# Nanobody swaps against a DUF1858 domain-containing protein

Target, a bacterial DUF1858 domain-containing protein: MDKTTVSGGQQILPEMTVLDVVSRYKATQVVFKHYDRQAGECICCQALFETLETVAEKYGLNLEKLMADLEAAAG

Starting nanobody, numbered sequentially along the chain: EVQLVESGGGLVQPGRSLTLSCAASGFTVSTAIMGWYRQAPGKQRELVAAIQGGRTKYADSVKGRFTISRDNAKNSIYLQMNSLRPEDTALYYCARIALDPRLFVIFYWGQGTQVTVSS

Structure prediction before any mutation:
């Protein structure tokens, strides 16, 4: 078995959708729930197919902060 | 009881096409969020395509080549895969994606159907 499975750097990318993120990293769902208050609606429910960039623009969120929080939850 | 049964996988040459089918039981596909995922050796399972109502979503790597569709009468979804490439080689899973604010997002998976693209 080869140890060349490399996950260098970031695991969360701005072009990933909400669905991509929660599909790969289940724990990130709680991060989205935290941001629901600022968004005024359920992000996972309403923006499941939207990219993180689009979500940040749509709801006035800080994309870099959102991505950092998601990275921390993903481990 | 939710069941998802994939079929249609196989060994094909690059540039060829395949159609995957997923027959669902225990719930109604037309009102569900459904998706196709794939997992290549040594990689995490990734979203290929999803469908909810009239909306569809595709991974960038398959846009223009793959099409997800739904047949409500057969309670089934399909994945038409055109212009197949070796990097599309993976075990393909049908999924139901359930949203529950109290329990978050819940995934129901089929057993998978293997697609191998090799010259």
């Amino acid at each position: 078995m080869d140890k060349t499975t490399v996950s260098g750097g970031q695991q969360i990318l701005p072009e990933m959708t909400v669905l991509d993120v929660v599909s790969r990293y289940k724990a990130t769902q709680v991060v989205f729930k935290h941001y629901d208050r600022q968004a005024g609606e359920c992000i996972c429910c309403q923006a499941l197919f939207e990219t993180l960039e689009t979500v940040a623009e749509k709801y006035g969120l800080n994309l870099e902060k959102l991505m950092a929080d998601l990275e921390a939850a993903a481990g | 009881e939710v069941q998802l049964v994939e079929s249609g996988g196989g060994l094909v040459q690059p540039g060829r096409s395949l159609t995957l089918s997923c027959a669902a039981s225990g719930f109604t596909v037309s009102t569900a969020i459904m998706g196709w995922y794939r997992q290549a050796p040594g990689k995490q399972r990734e979203l290929v395509a999803a469908i909810q109502g009239g909306r569809t979503k595709y991974a960038d790597s398959v846009k223009g080549r793959f099409t997800i569709s739904r047949d409500n009468a057969k309670n089934s979804i399909y994945l038409q895969m055109n212009s197949l490439r070796p990097e599309d080689t993976a075990l393909y899973y049908c999924a139901r994606i359930a949203l529950d604010p109290r329990l978050f997002v819940i995934f129901y998976w089929g057993q998978g159907t293997q697609v191998t693209v090799s010259s």

All structures and binding changes here are computed predictions, unconfirmed by measurement.

## 1. R55S

Note on R55S: predicted binding stays put. In the binder's CDR2, Arg55 rests against target Phe49 and forms a salt bridge with target Glu50. Serine keeps only the Phe49 contact, suggesting that the bridge adds little. The starting design remains the template, the running best from which each mutant is made.

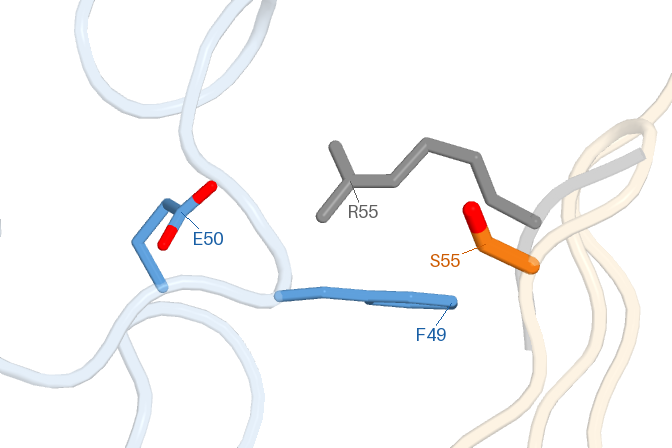
R55S beside target Phe49 and Glu50, with the old side chain gray, the new one orange and target residues blue. Only one of the repeated predictions is pictured each time, with dashes for its possible hydrogen bonds; the text follows the consensus of the predictions, so the two can differ.

## 2. L99W, F104N, F107Y

Computed L99W, F104N and F107Y against the template; the outcome is negative for binding. In the template's CDR3, Leu99 grazes target Cys44, Cys45 and Leu48, Phe104 covers target Gln29, Val30 and Lys33, and Phe107 meets target Leu19 and Ser23. The mutant cannot be placed reliably, and no single swap can be blamed.

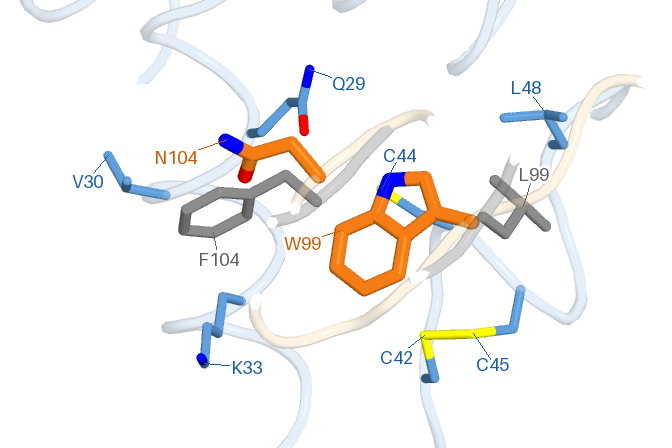
L99W and F104N near target Gln29, Lys33, Cys44 and Cys45.

## 3. A50G, L99G, P101A

Bottom line on A50G, L99G and P101A: poorer predicted binding. The template's Ala50, in CDR2, touches target Phe49, while Pro101, in CDR3, makes a backbone hydrogen bond to target Lys33. The mutant yields no dependable complex. Adding glycines and removing a proline may leave the loops too flexible.

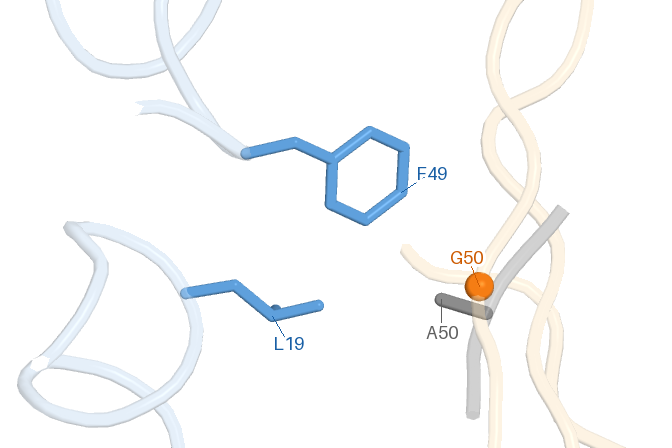
A50G near target Leu19 and Phe49.

## 4. F104Q

Note on F104Q: modelled binding holds about level. Glutamine only brushes target Gln29, giving up the ring's contacts with target Val30 and Lys33, and the binder's framework Tyr37 loses its packing against target Ser23. Phe104 thus seems replaceable, though the template keeps it.

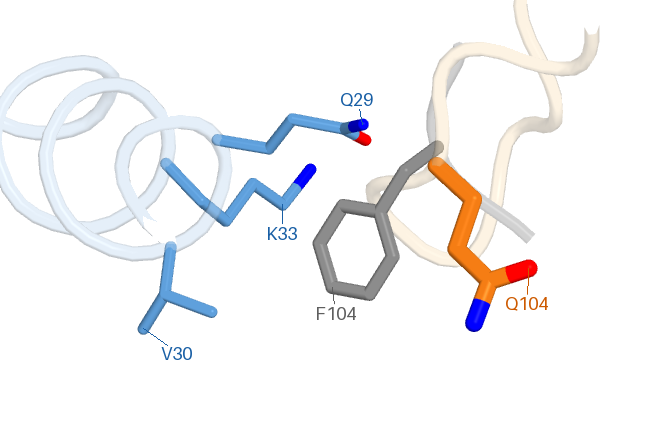
F104Q near target Gln29, Val30 and Lys33.

## 5. I33N, A50R, F104M

Computed I33N, A50R and F104M against the template; the result is unfavorable for binding. The mutant's placement is uncertain. Binder Ile33, in CDR1, originally leans on target Leu48, and Ala50 on target Phe49, so polar and charged replacements may suit this hydrophobic patch poorly.

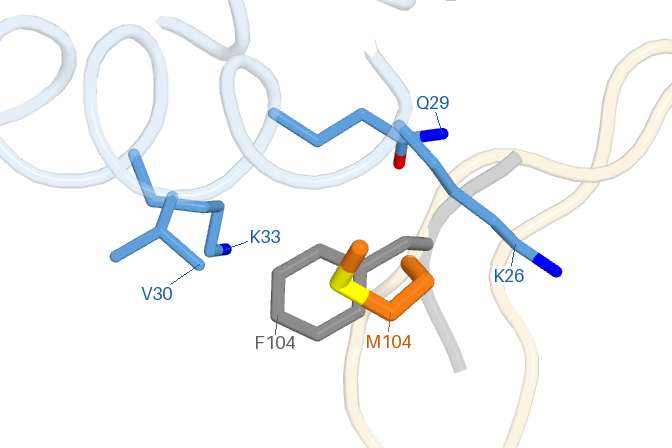
F104M near target Lys26, Gln29, Val30 and Lys33.

## 6. R55M

Bottom line on R55M: predicted binding is essentially unaffected, and the template stands. Like serine, methionine retains contact with target Phe49 but cannot pair with target Glu50. The positive charge again appears dispensable.

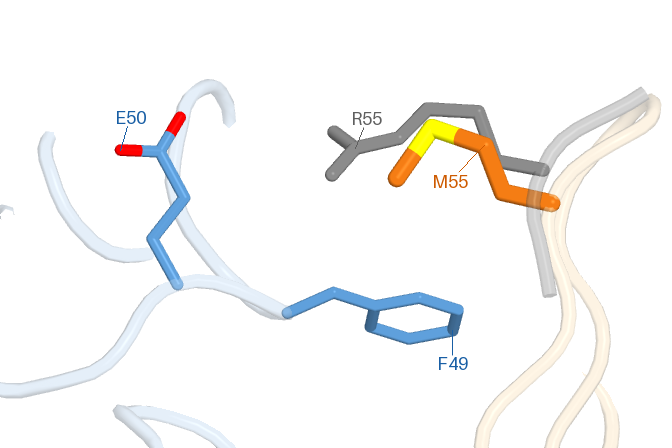
R55M beside target Phe49 and Glu50.

## 7. A50Y, F104D

Note on A50Y and F104D: expected binding stays put, as does the template. Tyr50 maintains contact with target Phe49, while Asp104 only skims target Gln29 and Lys33, forming no salt bridge. Binder Ile33 shifts from target Leu48 to Phe49, and binder Leu47 and Lys57 lose their packing against target Leu19 and Phe49, respectively.

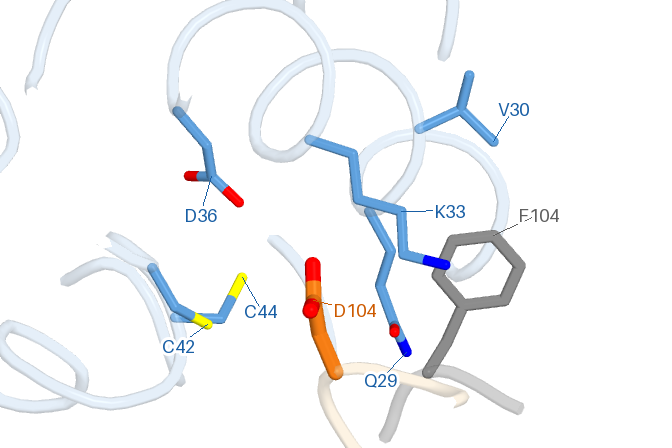
F104D near target Gln29, Val30, Lys33 and Asp36.

## 8. A50F

Computed A50F against the template; the outcome is flat for binding, and the swap is dropped. The ring meets target Phe49, as alanine does. Binder Leu103 gains a backbone hydrogen bond to target Lys33 and packing against target Cys42 and Cys45. However, binder Ile33, Leu47 and Lys57 slip off target Leu48, Leu19 and Phe49, respectively. Bulk here seems to trade some contacts for others.

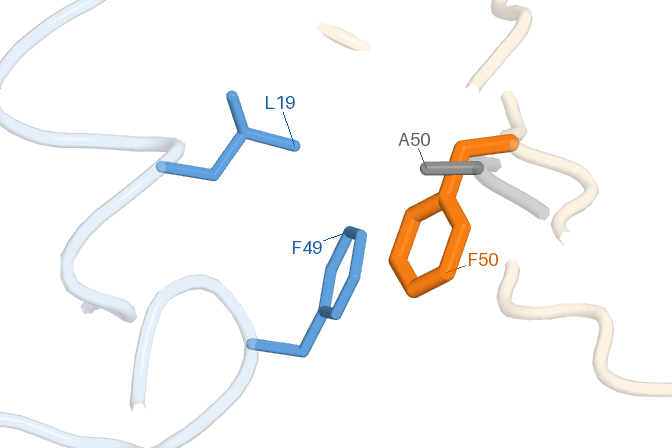
A50F near target Leu19 and Phe49.

## 9. I51E, R55I

Bottom line on I51E and R55I: little predicted change in binding, so neither is kept. Binder position 51 hardly reaches target Phe49 with either side chain. Ile55 loses the bridge to target Glu50 and most of the Phe49 contact, further suggesting a tolerant position.

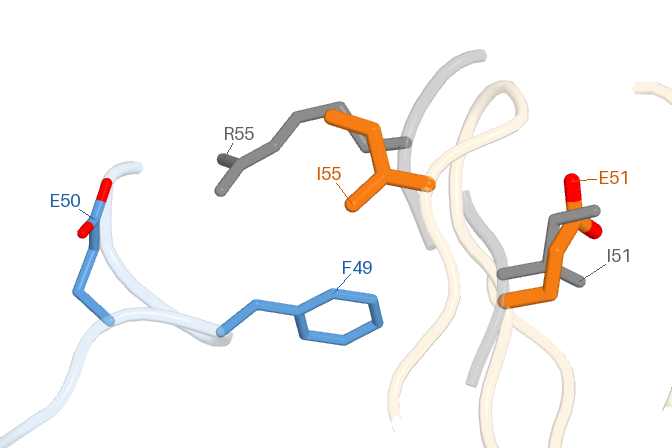
R55I and I51E beside target Phe49 and Glu50.

## 10. Q52R, K57H

Note on Q52R and K57H: predicted binding goes up. In CDR2, Arg52 preserves glutamine's contact with target Phe49, and its longer side chain donates a hydrogen bond to the backbone of target Cys45. His57 still lies against target Thr17 and Phe49 but lacks lysine's salt bridge to target Asp20. The new hydrogen bond plausibly helps, although neither swap is tested alone. This mutant becomes the template.

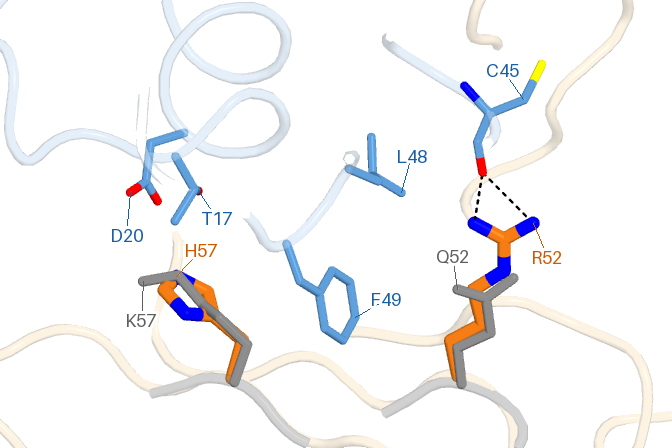
K57H and Q52R near target Thr17, Asp20, Cys45 and Phe49.

## 11. I33Y, F104L

Computed I33Y and F104L against the template; the outcome is negative for binding. Tyr33 spans target Leu48 and Phe49, Leu104 only grazes target Gln29, and binder Arg52 loses its hydrogen bond to target Cys45. Since position 104 tolerates glutamine, a reasonable suspicion is that the bulky tyrosine disturbs Arg52.

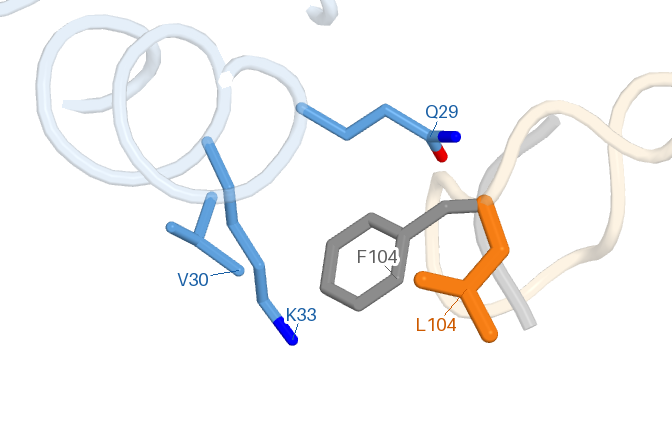
F104L near target Gln29, Val30 and Lys33.

## 12. H57T, V105N, F107H

Bottom line on H57T, V105N and F107H: much poorer predicted binding. In the template, His57 contacts target Thr17 and Phe49, Val105 holds target Gln29 through packing and a backbone hydrogen bond, and Phe107 now only brushes target Ser23. No trustworthy complex emerges. Shrinking position 57 or making CDR3 more polar could each cost packing.

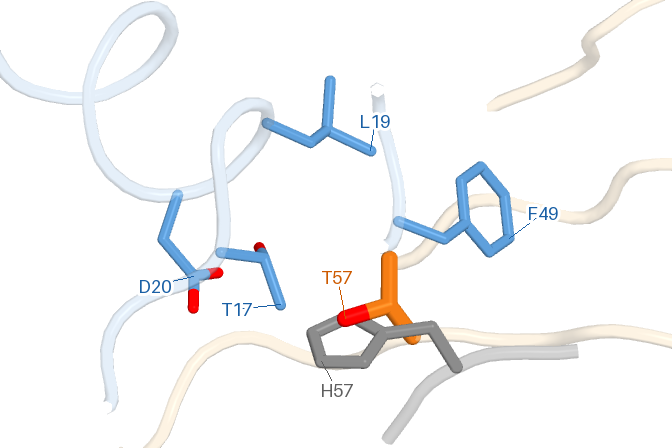
H57T near target Thr17, Leu19, Asp20 and Phe49.

## 13. Y58H, L99Y, V105L

Note on Y58H, L99Y and V105L: modelled binding goes up. Leu99 by now rests on target Cys45, and tyrosine extends that contact to target Cys42. Leu105 keeps valine's interactions with target Gln29 and also reaches target Val22. Binder position 58 has no lasting target contact before or after. Fuller hydrophobic packing by CDR3 is a likely explanation, though the swaps are not separated. All three enter the template.

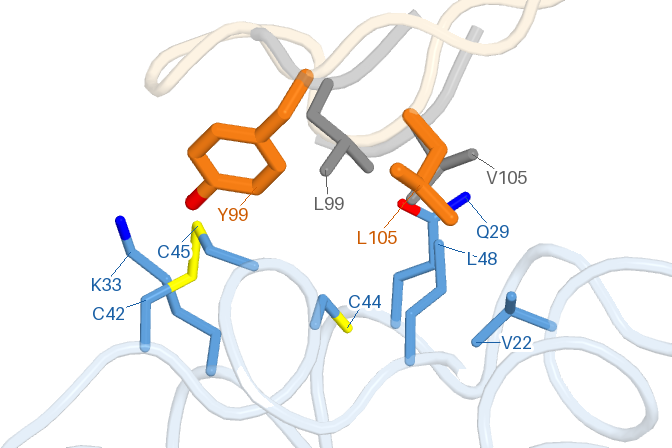
V105L and L99Y near target Val22, Gln29, Cys42 and Cys45.

## 14. R52P, Y99F, L105F

Computed R52P, Y99F and L105F against the template; the outcome is strongly negative for binding. Without a reliable bound structure, only chemistry offers clues. Proline cannot supply Arg52's hydrogen bond to target Cys45 and may distort CDR2. Binder position 99 loses its hydroxyl, and Phe105 may crowd target Val22 and Gln29.

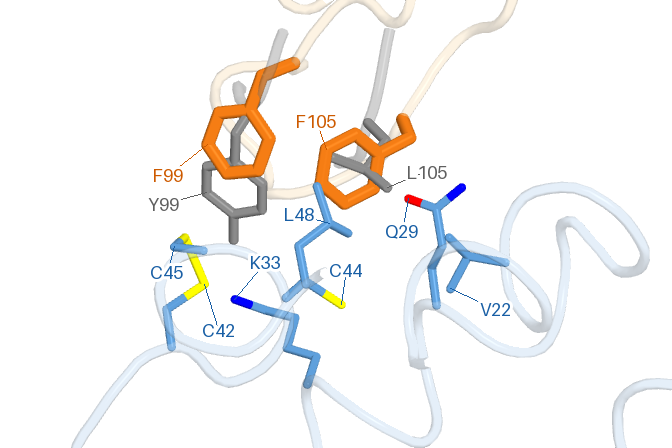
L105F and Y99F near target Val22, Gln29, Cys42 and Cys45.

## 15. I33L, R55Y, F107L

Bottom line on I33L, R55Y and F107L: far poorer binding is predicted, with no well-defined complex. The old contacts do not explain so large a drop. Binder Ile33, against target Leu48, changes only in shape, position 55 tolerates other replacements, and Phe107 scarcely meets target Ser23.

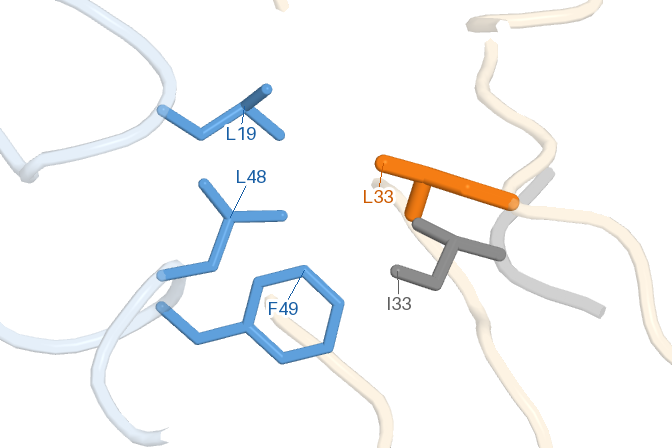
I33L near target Leu19, Leu48 and Phe49.

## 16. P101Y

Note on P101Y: predicted binding rises. Pro101 at this stage only skims target Lys33, and tyrosine makes no persistent target contact. Elsewhere, binder Tyr99 shifts from target Cys42 to Cys44, packing there and hydrogen bonding to its backbone, while binder Leu103 gains a backbone hydrogen bond to target Lys33. Replacing the rigid proline may let CDR3 settle more closely. The swap joins the template.

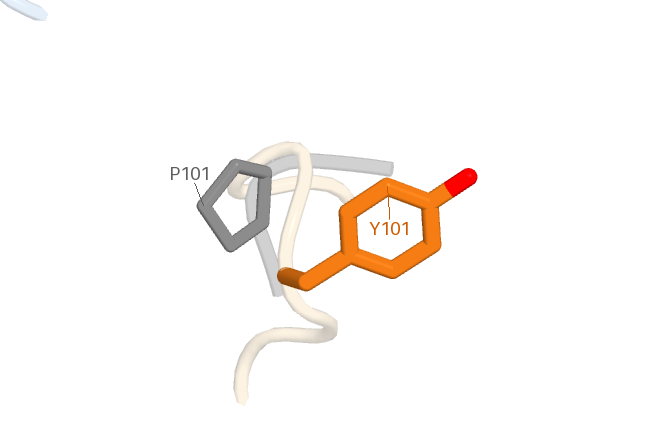
P101Y, with no target residue close enough to draw.

## 17. Y99V, F104I

Computed Y99V and F104I against the template; the result is unfavorable for binding. Val99 loses tyrosine's packing and hydrogen bond at target Cys44 and only grazes Cys45, while Ile104 retains just a light touch on target Gln29. Binder Leu105 moves from target Val22 to Cys44, and target Asp20 loses packing from binder Leu47 and a hydrogen bond from His57. Given the tolerance at 104, losing Tyr99 is the likelier cause.

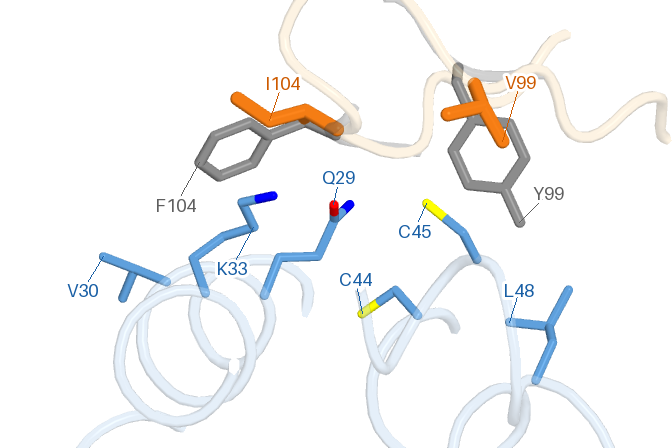
F104I and Y99V near target Gln29, Lys33, Cys44 and Cys45.

## The best design

Mutant 16 is best overall. It carries Q52R, K57H, Y58H, L99Y, P101Y and V105L, and is predicted to bind far better than the start, with a confidently modelled interface.

Final sequence: EVQLVESGGGLVQPGRSLTLSCAASGFTVSTAIMGWYRQAPGKQRELVAAIRGGRTHHADSVKGRFTISRDNAKNSIYLQMNSLRPEDTALYYCARIAYDYRLFLIFYWGQGTQVTVSS

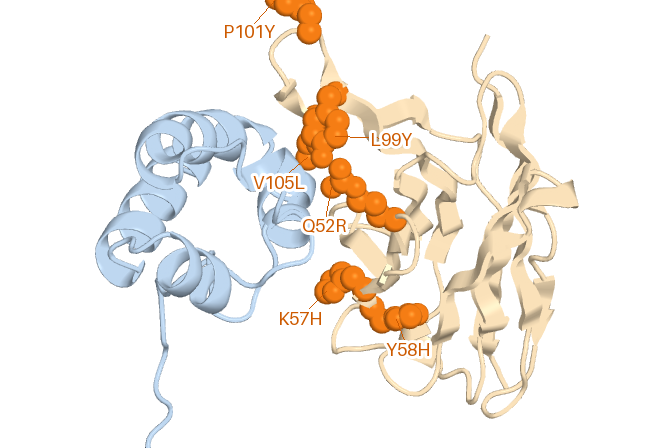
The final complex, with the target pale blue, the binder pale orange and side chains that differ from the start as orange spheres.

## What this target wants

The predictions favor side chains that both pack and donate hydrogen bonds to the target's backbone: tyrosine at binder position 99 for target Cys44, and arginine at 52 for target Cys45. They also favor leucine at 105, spanning target Val22 and Gln29, and tyrosine over proline at 101, apparently for loop shape.

Around these, binder Ile33, Ala50 and His57 cover the target's hydrophobic Leu48 and Phe49 patch, with His57 also hydrogen bonding to target Asp20. Binder Leu47 and Ile97 supply aliphatic packing for target Leu19, Leu103 does so for target Cys42 and Cys45, and Tyr37 hydrogen bonds to target Ser23.

The charge at binder position 55 and the ring at 104 appear optional, and a ring at 50 brings no predicted gain. The predictions disfavor combinations that replace Ile33 or Phe107, shrink position 99, put proline at 52 or add loop glycines, although none of those swaps is tested alone.